# Side-chain requirements of a minibinder for a flagellar hook associated protein

The starting design is a 94-residue minibinder that lays two helices and the loop between them against the strands and loops of its target, a flagellar hook associated protein from Coprothermobacter.

Target sequence: MDLRIGPTSGANQVNNLSKAPAKSSVDFAEALLSGYGIKLSGHASSRLVSREVFLDEERIQKIAQGIEELSKKGIREGVIILKDLAVVVGVPSRTIVTFKTPPFAKGGVFSQIDGAVILE

Starting binder sequence: NLPTFDYDKVDWDSYPEELRNRFQAALFLIEIFIGNGNASKRLLESVKELFDKTKKEAEKIYKELGDEEKKKKFLKDLEKALEYFESYVKAKNQ

Co-folded model of the target and the binder:
Amino acid sequence: MDLRIGPTSGANQVNNLSKAPAKSSVDFAEALLSGYGIKLSGHASSRLVSREVFLDEERIQKIAQGIEELSKKGIREGVIILKDLAVVVGVPSRTIVTFKTPPFAKGGVFSQIDGAVILE
Amino acid sequence: NLPTFDYDKVDWDSYPEELRNRFQAALFLIEIFIGNGNASKRLLESVKELFDKTKKEAEKIYKELGDEEKKKKFLKDLEKALEYFESYVKAKNQ
């Protein structure tokens, strides 16, 4: 298999003129996640700081719902599939391990995933 | 010899973005299932669930767009990926 991976563009997606600076935006996301008891791994946090991933309130609420659904299924490491984001989580620790963004390439590094939930 | 799926033959640009993302997410989960030699029944069920939800969303989106021809094409392409996955599962079990 010839996998030609160029870096995904870190394009600045400015969708709101009043959007806070990147550090401020990460702090807000972490505060919202903390309200649900959800932690970010260092890797996941750096993806938010670099603006590779953006978490608004709706996405954070769905991540929280996804962790609860995975927990009810007895899944220890799982993936939450949203419309345009996949979130890899450790369920007992309630920790976001990383994100996958479109285009979703081959996922071979996640050998311990034992389930997923799909949230619309 | 295990079956393979040719990503390059999928006409990704022909799909609405939401359907493209869902289709690619399904392939992502399939890659995880294949890469995980001890993949659980739960992961297999999750893959099937994503295919089912993607099919339902396609019906909804293409009904709103009024484009039966593109719906047929998308569903045919999606079905090929599902058949590929099911063939892998069958070969793995035998």
């Amino acid at each position: 298999m010839d996998l030609r991976i160029g870096p995904t563009s870190g394009a600045n997606q400015v969708n709101n003129l009043s959007k806070a600076p990147a550090k401020s935006s990460v702090d807000f996301a972490e505060a919202l996640l903390s309200g649900y008891g959800i932690k970010l791994s260092g890797h996941a946090s750096s993806r938010l700081v670099s603006r590779e991933v953006f978490l608004d309130e709706e996405r954070i609420q769905k991540i929280a719902q996804g962790i609860e659904e995975l927990s009810k299924k007895g899944i220890r490491e799982g993936v939450i599939i949203l419309k345009d984001l996949a979130v890899v989580v450790g369920v007992p620790s309630r920790t976001i391990v990383t994100f996958k963004t479109p285009p979703f390439a081959k996922g071979g590094v996640f050998s311990q995933i034992d389930g997923a939930v799909i949230l619309e | 010899n295990l079956p393979t799926f040719d990503y390059d033959k999928v006409d990704w640009d022909s799909y609405p973005e939401e359907l493209r993302n869902r289709f690619q997410a399904a392939l992502f989960l399939i890659e995880i299932f294949i890469g995980n030699g001890n993949a659980s029944k739960r992961l297999l069920e999750s893959v099937k669930e994503l295919f089912d939800k993607t099919k339902k969303e396609a019906e909804k989106i293409y009904k709103e767009l009024g484009d039966e021809e593109k719906k047929k094409k998308f569903l045919k392409d999606l079905e090929k990926a599902l058949e590929y996955f099911e063939s892998y599962v069958k070969a793995k079990n035998q």

On helix 1 of the binder, A25, F28, L29 and I32 cover a largely hydrophobic surface that includes target I81, F104, F110, I113 and A116, while binder Q24 hydrogen-bonds to the backbone of target F104. The connecting loop bonds to the target backbone at I113 and D114. Helix 2 runs from binder R42, beside target K73 and I75, to binder E49, L50 and K53, which gather around target I118.

All structures and binding outcomes described here are computed predictions, and none has been tested by experiment. Mutations always refer to the binder, and each mutant is made from the running best and compared with it.

## 1. A25M and N36Q

Predicted affinity rises with A25M and N36Q, and this mutant becomes the running best. Alanine reaches only target I81 and F104, whereas methionine extends to D84, L85, A86 and P102 as well. Glutamine, one methylene longer than asparagine, keeps the hydrogen bond to the backbone of target I113 and adds bonds at F110 and Q112. Fuller packing and a better anchored loop are both plausible causes.

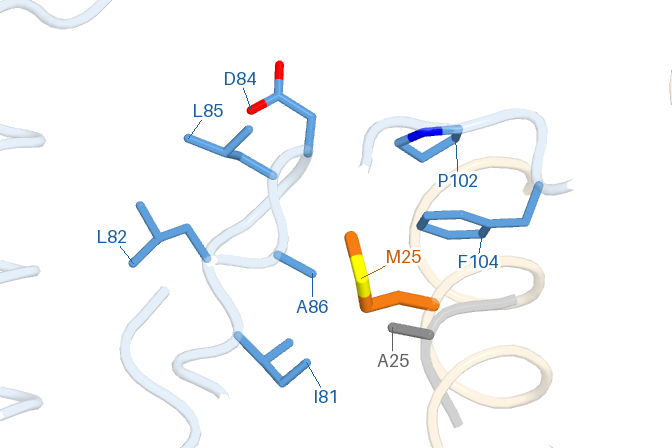
A25M among target I81, A86, P102 and F104, with the old side chain gray, the new one orange and target residues blue. In every panel, a dashed line is a polar contact in that particular model; only those that persist from model to model count as bonds in the text.

## 2. R22N, I32R, G35T and K53G

The mutant carrying R22N, I32R, G35T and K53G is predicted to bind far more weakly, and it cannot be placed reliably on the target. The former contacts suggest why. Binder I32 lies against target V79 and I113, where an arginine's charge would be costly to bury, and asparagine cannot reproduce the salt bridge from binder R22 to target E120.

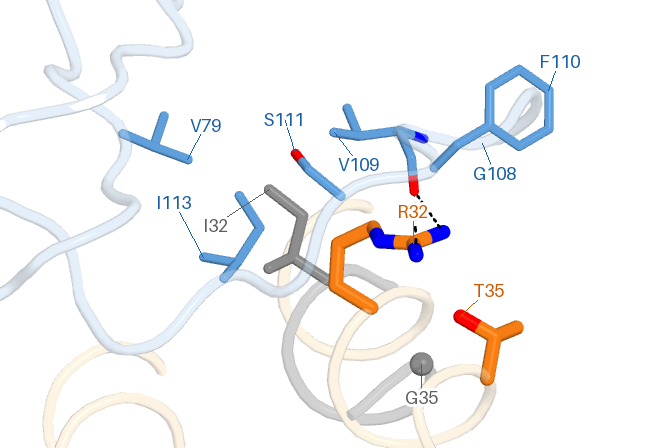
I32R and G35T, shown with target V79, V109, F110 and I113.

## 3. L43A and K53R

With L43A and K53R, the modelled interface deteriorates sharply. Leucine covers target I113 and G115, but alanine is too short to keep any steady contact. Although the new arginine rests on target I118, binder Q24 loses its bond to the F104 backbone of the target. The missing hydrophobic bulk at position 43 is a likely contributor.

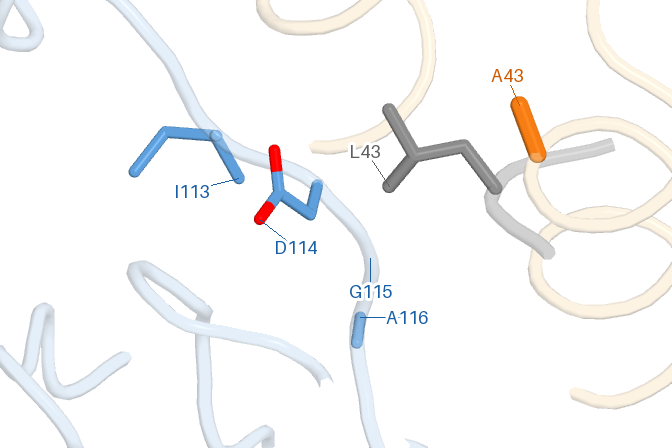
L43A opposite the target segment from I113 to A116.

## 4. Y7M, R22K, F28Y and E31K

Together, Y7M, R22K, F28Y and E31K are predicted to be tolerated, with no clear gain, so the running best stands. Binder K22 preserves the salt bridge to target E120, and position 7 shifts from target K106 to A105. Tyrosine at 28 retains target K100 but gives up A86, F104 and F110, while binder K31 bonds to the target backbone at A105 and G107. New polar contacts may offset the lost packing.

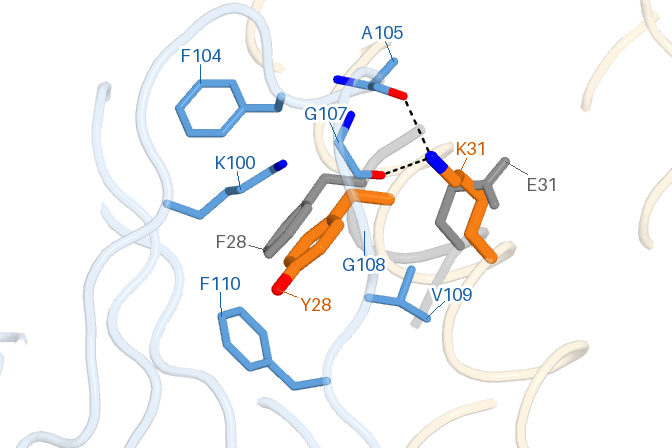
F28Y and E31K near target K100, F104, A105, G107 and F110.

## 5. F5D and E49W

Predicted affinity falls steeply when F5D and E49W are introduced. Tryptophan sits on target I118 as glutamate does, finding no new partner for its large ring. Aspartate loses the faint contact of binder F5 with target K106, and binder M25 separates from target P102. These small changes do not explain so large a decline.

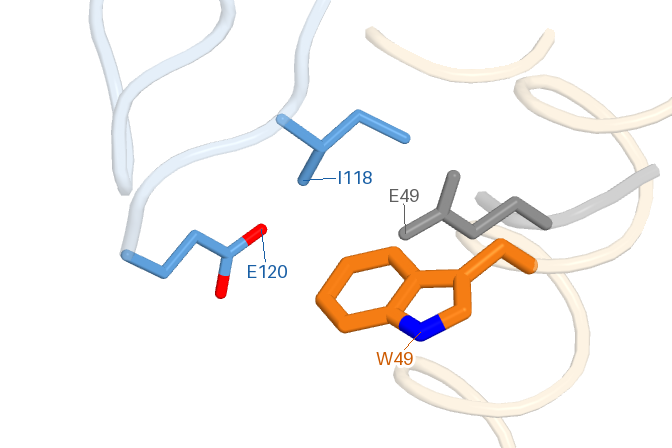
E49W beside target I118 and E120.

## 6. M25Y, L29F, I32H and G35A

The combination of M25Y, L29F, I32H and G35A is predicted to be severely damaging, and no dependable complex emerges. In the running best, the aliphatic side chains at binder positions 25, 29 and 32 fit against target V79, I81, F104, I113 and A116. Replacing them all with rigid rings probably overcrowds this face of helix 1, and histidine also brings polarity to a nonpolar site.

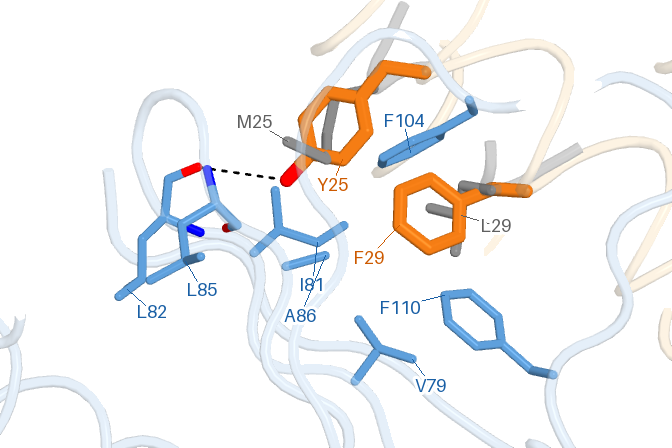
M25Y and L29F with target V79, I81, A86, F104 and F110.

## 7. N21L, F28N, L29W and S46L

N21L, F28N, L29W and S46L cause a large decrease in predicted affinity, leaving the binder's placement uncertain. Asparagine is a small, polar substitute for a ring that spans target A86, K100, F104 and F110. Leucine lacks the hydroxyl with which binder S46 bonds to the backbone of target A116, and tryptophan may be too large for position 29. Any of these could contribute.

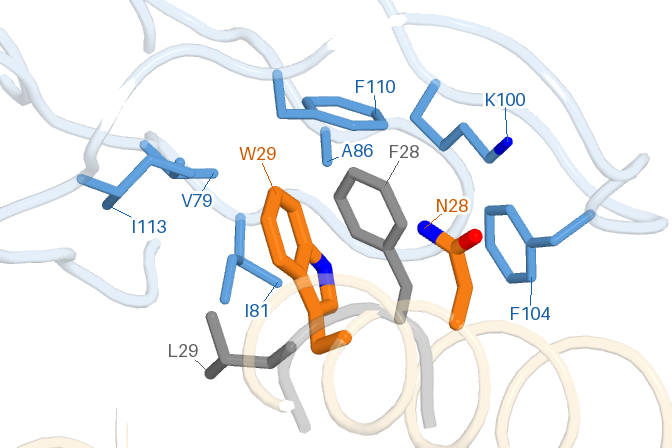
F28N and L29W with target I81, A86, K100, F104 and F110.

## 8. I32M and L50V

After I32M and L50V, the binder is predicted to bind much more weakly. Methionine still meets target V79 and I113, while valine keeps target I118 but no longer reaches I81, which binder L29 now touches. Binder M25 loses target P102, and binder Q36 its bond to target F110. Since both mutations preserve hydrophobicity, the result suggests that shape matters too.

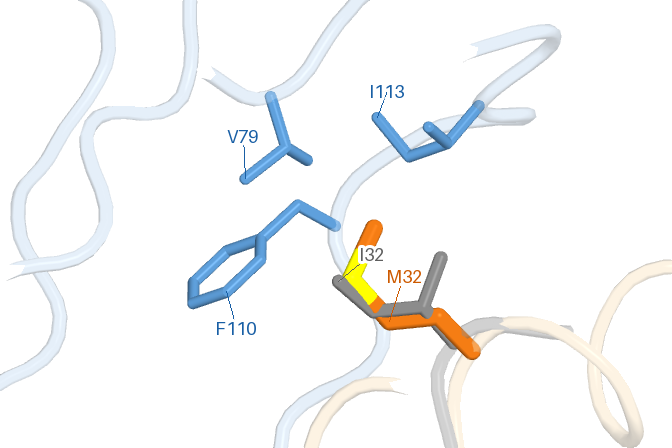
I32M against target V79, F110 and I113.

## 9. R42F and L50M

After R42F and L50M, the binder is predicted to bind more tightly, and both mutations are carried forward. Phenylalanine exchanges arginine's hydrogen bond to the backbone of target K73 for packing against that residue, and it keeps contact with target I75. The lysine's methylenes and the isoleucine plausibly make a good seat for a ring. Methionine retains target I118, leaving target I81 to binder L29. The gain comes even though binder Q36 loses its bonds to target F110 and I113.

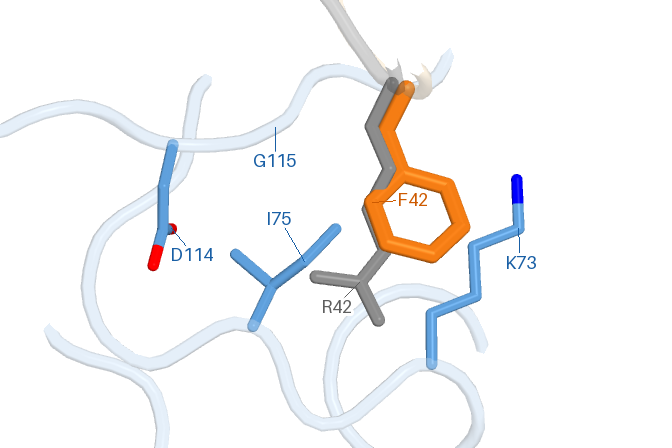
R42F next to target K73, I75, D114 and G115.

## 10. G35P and K53W

Pairing G35P with K53W lowers predicted affinity greatly. Tryptophan makes more contact than lysine, lying against target I81, I118 and E120 and hydrogen-bonding to the last. On helix 1, however, binder Q24 and M25 both lose target P102, and M25 also loses target A86. Proline, which has no amide hydrogen and restricts the backbone, may distort the end of that helix.

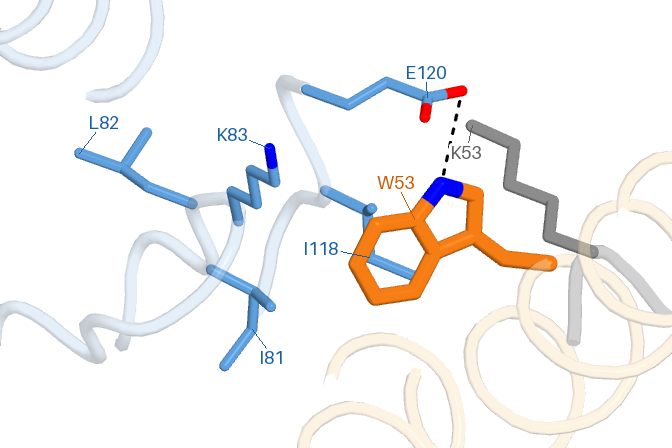
K53W among target I81, K83, I118 and E120.

## 11. F42W and K53E

The modelled interface deteriorates markedly under F42W and K53E. Tryptophan has the same partners as phenylalanine, target K73 and I75, and binder Q36 regains backbone bonds. Glutamate loses lysine's light contact with target I118 and E120. Repulsion from that acidic E120 is conceivable, but the contacts alone do not account for the size of the loss.

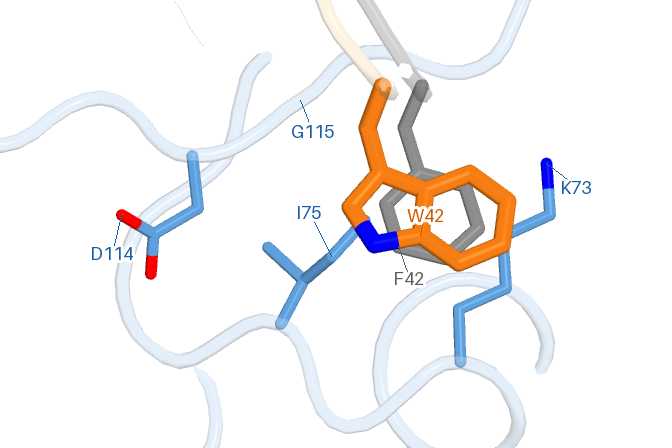
F42W alongside target K73 and I75.

## 12. F42Q and L43F

Predicted affinity decreases with F42Q and L43F. Glutamine stays on target K73 and bonds to the target backbone at A116, but it lets go of I75. Phenylalanine at 43 spreads over target I113, G115 and A116, where leucine meets D114 and G115. A ring at position 43 apparently does not make up for removing the one at 42.

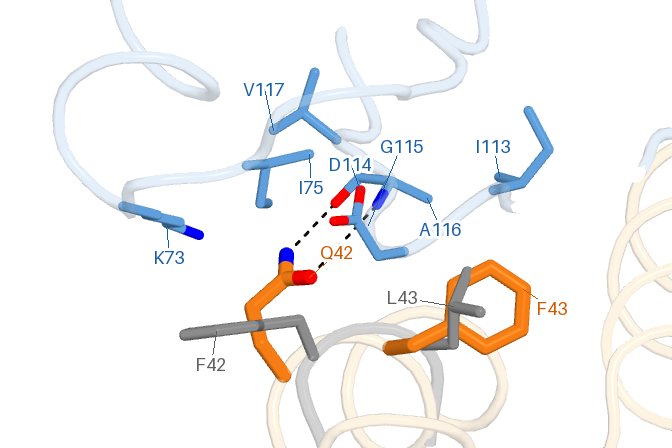
F42Q and L43F with target K73, I75, I113, G115 and A116.

## 13. I32V and L43T

I32V and L43T are predicted to be strongly damaging. Valine touches target F110 and I113 but falls short of V79, and threonine only grazes target D114. Farther away, binder Q24 loses its contacts along target P102 to F104, including the backbone bond. Shortening both side chains may change how the whole of helix 1 is seated.

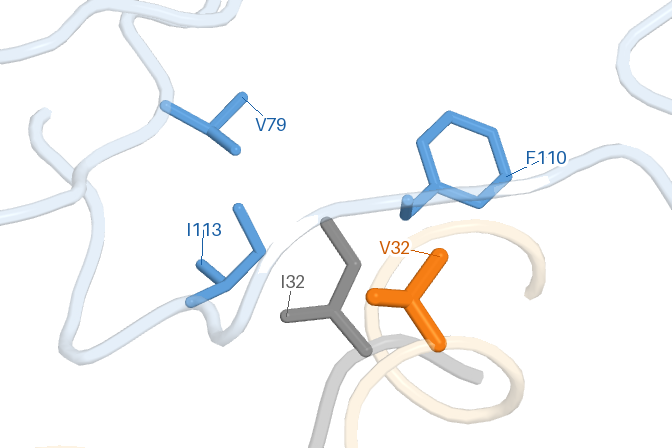
I32V facing target V79, F110 and I113.

## 14. M25L, F28M, A39P and K41E

M25L, F28M, A39P and K41E are predicted to be advantageous, and all four enter the running best. Leucine confines itself to target I81 and F104, while methionine at 28 releases those residues and keeps target A86, K100 and F110. The pair may thus share the hydrophobic surface with less crowding, and binder N21 gains a hydrogen bond to target D84. Binder P39 and E41 make no lasting target contact, though they could stiffen the loop and stabilize the start of helix 2. No single mutation can be credited.

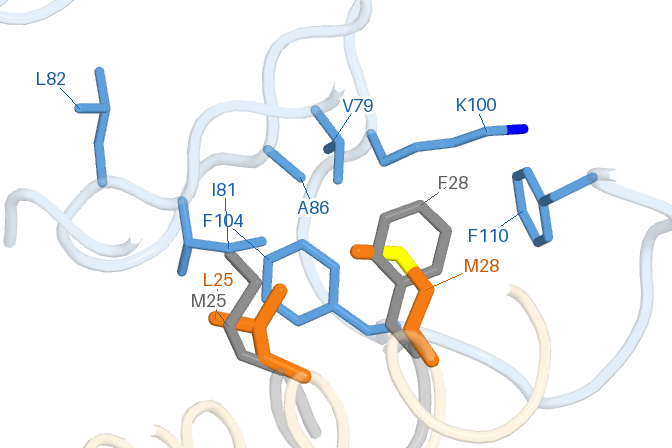
M25L and F28M over target I81, A86, K100, F104 and F110.

## 15. R22L, L25P, Q36N and F42R

A mutant with R22L, L25P, Q36N and F42R is predicted to bind far more weakly. Proline still meets target I81 and F104 but is likely to strain the middle of helix 1. Arginine recovers its bond to the backbone of target K73 while forfeiting phenylalanine's contacts with target G115, A116 and V117. Asparagine keeps glutamine's backbone bonds, and leucine at 22 removes the salt bridge to target E120.

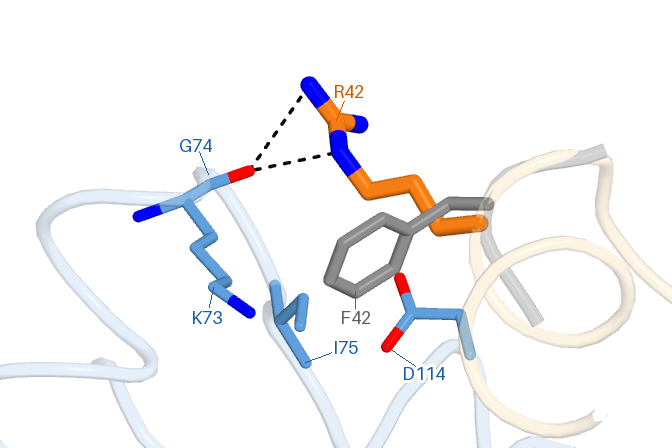
F42R near target K73, G74, I75 and D114, with the old binder laid onto the new pose.

## 16. R22L and E31G

Predicted affinity is essentially unchanged by R22L and E31G, and neither is retained. The salt bridge to target E120 disappears, as do glutamate's packing on target K106, G107 and F110 and its bond to the G107 backbone. These interactions seem to contribute little overall, perhaps because water competes for them. R22L is therefore unlikely to be the main cause of the preceding mutant's decline.

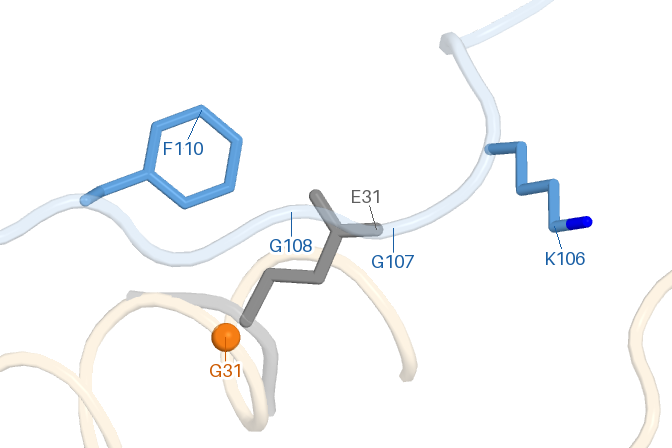
E31G by target K106, G107, G108 and F110.

## 17. E18R and Q24N

With E18R and Q24N, predicted affinity falls substantially. Asparagine remains against target F104 but no longer hydrogen-bonds to its backbone, presumably because the amide is held on a shorter stalk. Arginine at 18 places a positive charge near target K83, where glutamate offers a complementary one. The lost bond and the repulsion cannot be separated here.

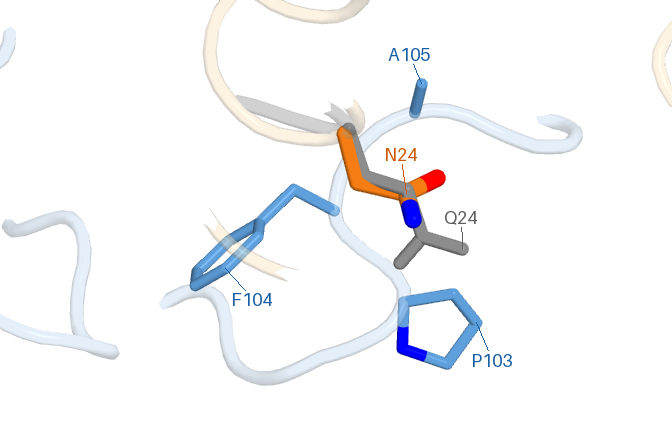
Q24N beside target P103, F104 and A105.

## 18. Q24H, L25N, I32V and G35A

On introducing Q24H, L25N, I32V and G35A, the modelled interface deteriorates greatly. Histidine leans on target P103 and F104 without making glutamine's backbone bond. Asparagine bonds to the backbone of target L82, but it sets a polar amide against target I81 and F104, probably at a cost in desolvation. Valine again misses target V79, and alanine's new contact with target V109 does not compensate.

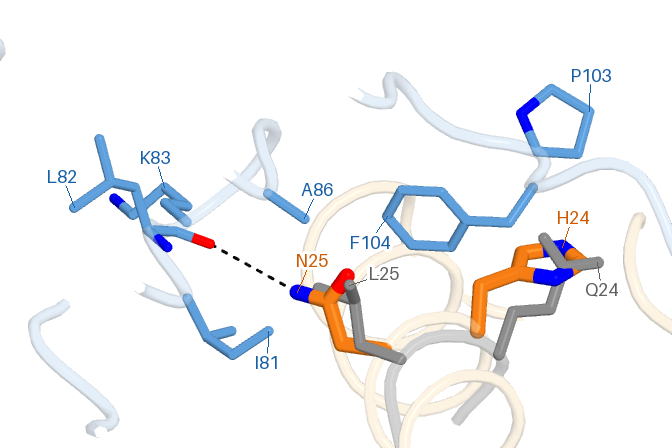
L25N and Q24H with target I81, L82, P103 and F104.

## 19. N21D, R22M, F42H and E49D

N21D, R22M, F42H and E49D together bring a steep decrease in predicted affinity. Histidine holds only target K73, abandoning I75 and the target stretch from G115 to V117. Aspartate at 21 cannot donate asparagine's hydrogen bond to target D84 and may repel it. Methionine drops the apparently dispensable salt bridge, and aspartate at 49 still touches target I118, so positions 42 and 21 offer the readiest explanations.

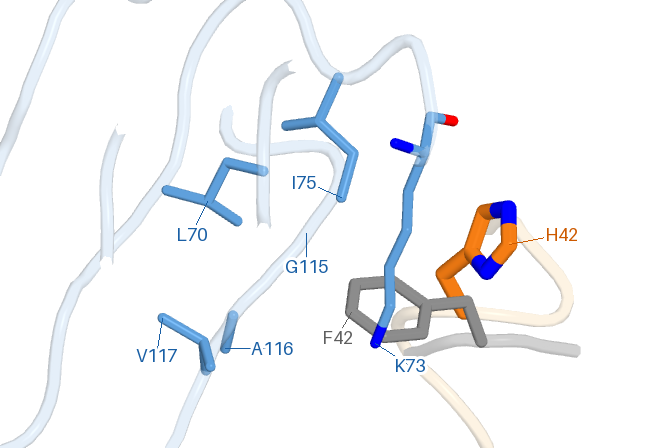
F42H amid target K73, I75, G115, A116 and V117.

## The final design and what the target favors

The best design overall is mutant 14, which is predicted to bind far more tightly than the starting design. It differs from the start by A25L, F28M, N36Q, A39P, K41E, R42F and L50M.

Final binder sequence: NLPTFDYDKVDWDSYPEELRNRFQLALMLIEIFIGQGNPSEFLLESVKEMFDKTKKEAEKIYKELGDEEKKKKFLKDLEKALEYFESYVKAKNQ

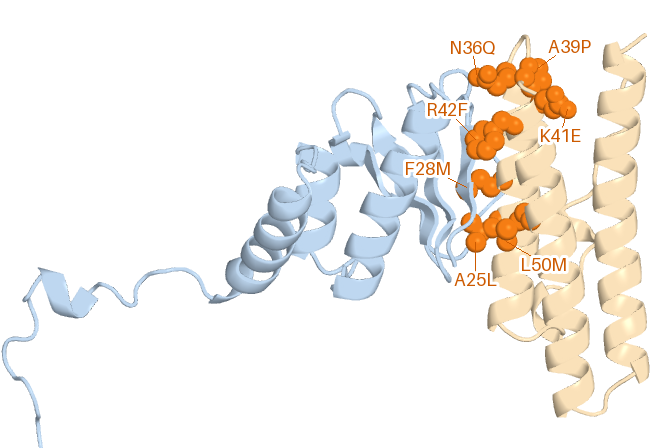
The whole final complex, with the target pale blue, the binder pale orange and side chains that differ from the start as orange spheres.

Because every mutant combines mutations, preferences at single positions are inferences. The predictions favor a helix 1 face of medium-sized hydrophobic side chains: leucine or methionine at 25 against target I81 and F104, methionine or an aromatic residue at 28 beside target K100, leucine at 29, and isoleucine at 32 against target V79, F110 and I113. On helix 2 they favor phenylalanine at 42 over target K73 and I75, leucine at 43 over target G115, and methionine or leucine at 50 on target I118.

Around this core, the favored polar residues mostly address the target backbone: binder Q24 bonds to target F104, binder Q36 to target S111 and I113, and binder S46 to target A116. Binder N21 adds a bond to target D84. Binder positions 22 and 31 appear permissive, whereas every mutant altering binder G35, E49 or K53 fares poorly, although accompanying mutations may be responsible.

The predictions disfavor polar or charged groups on the hydrophobic face, several new rings crowded onto helix 1, proline within that helix, shorter side chains at binder positions 24, 32 and 43, and new like charges beside target K83, D84 or E120. Overall, they favor side chains of matching shape and reach over those that merely touch more of the target.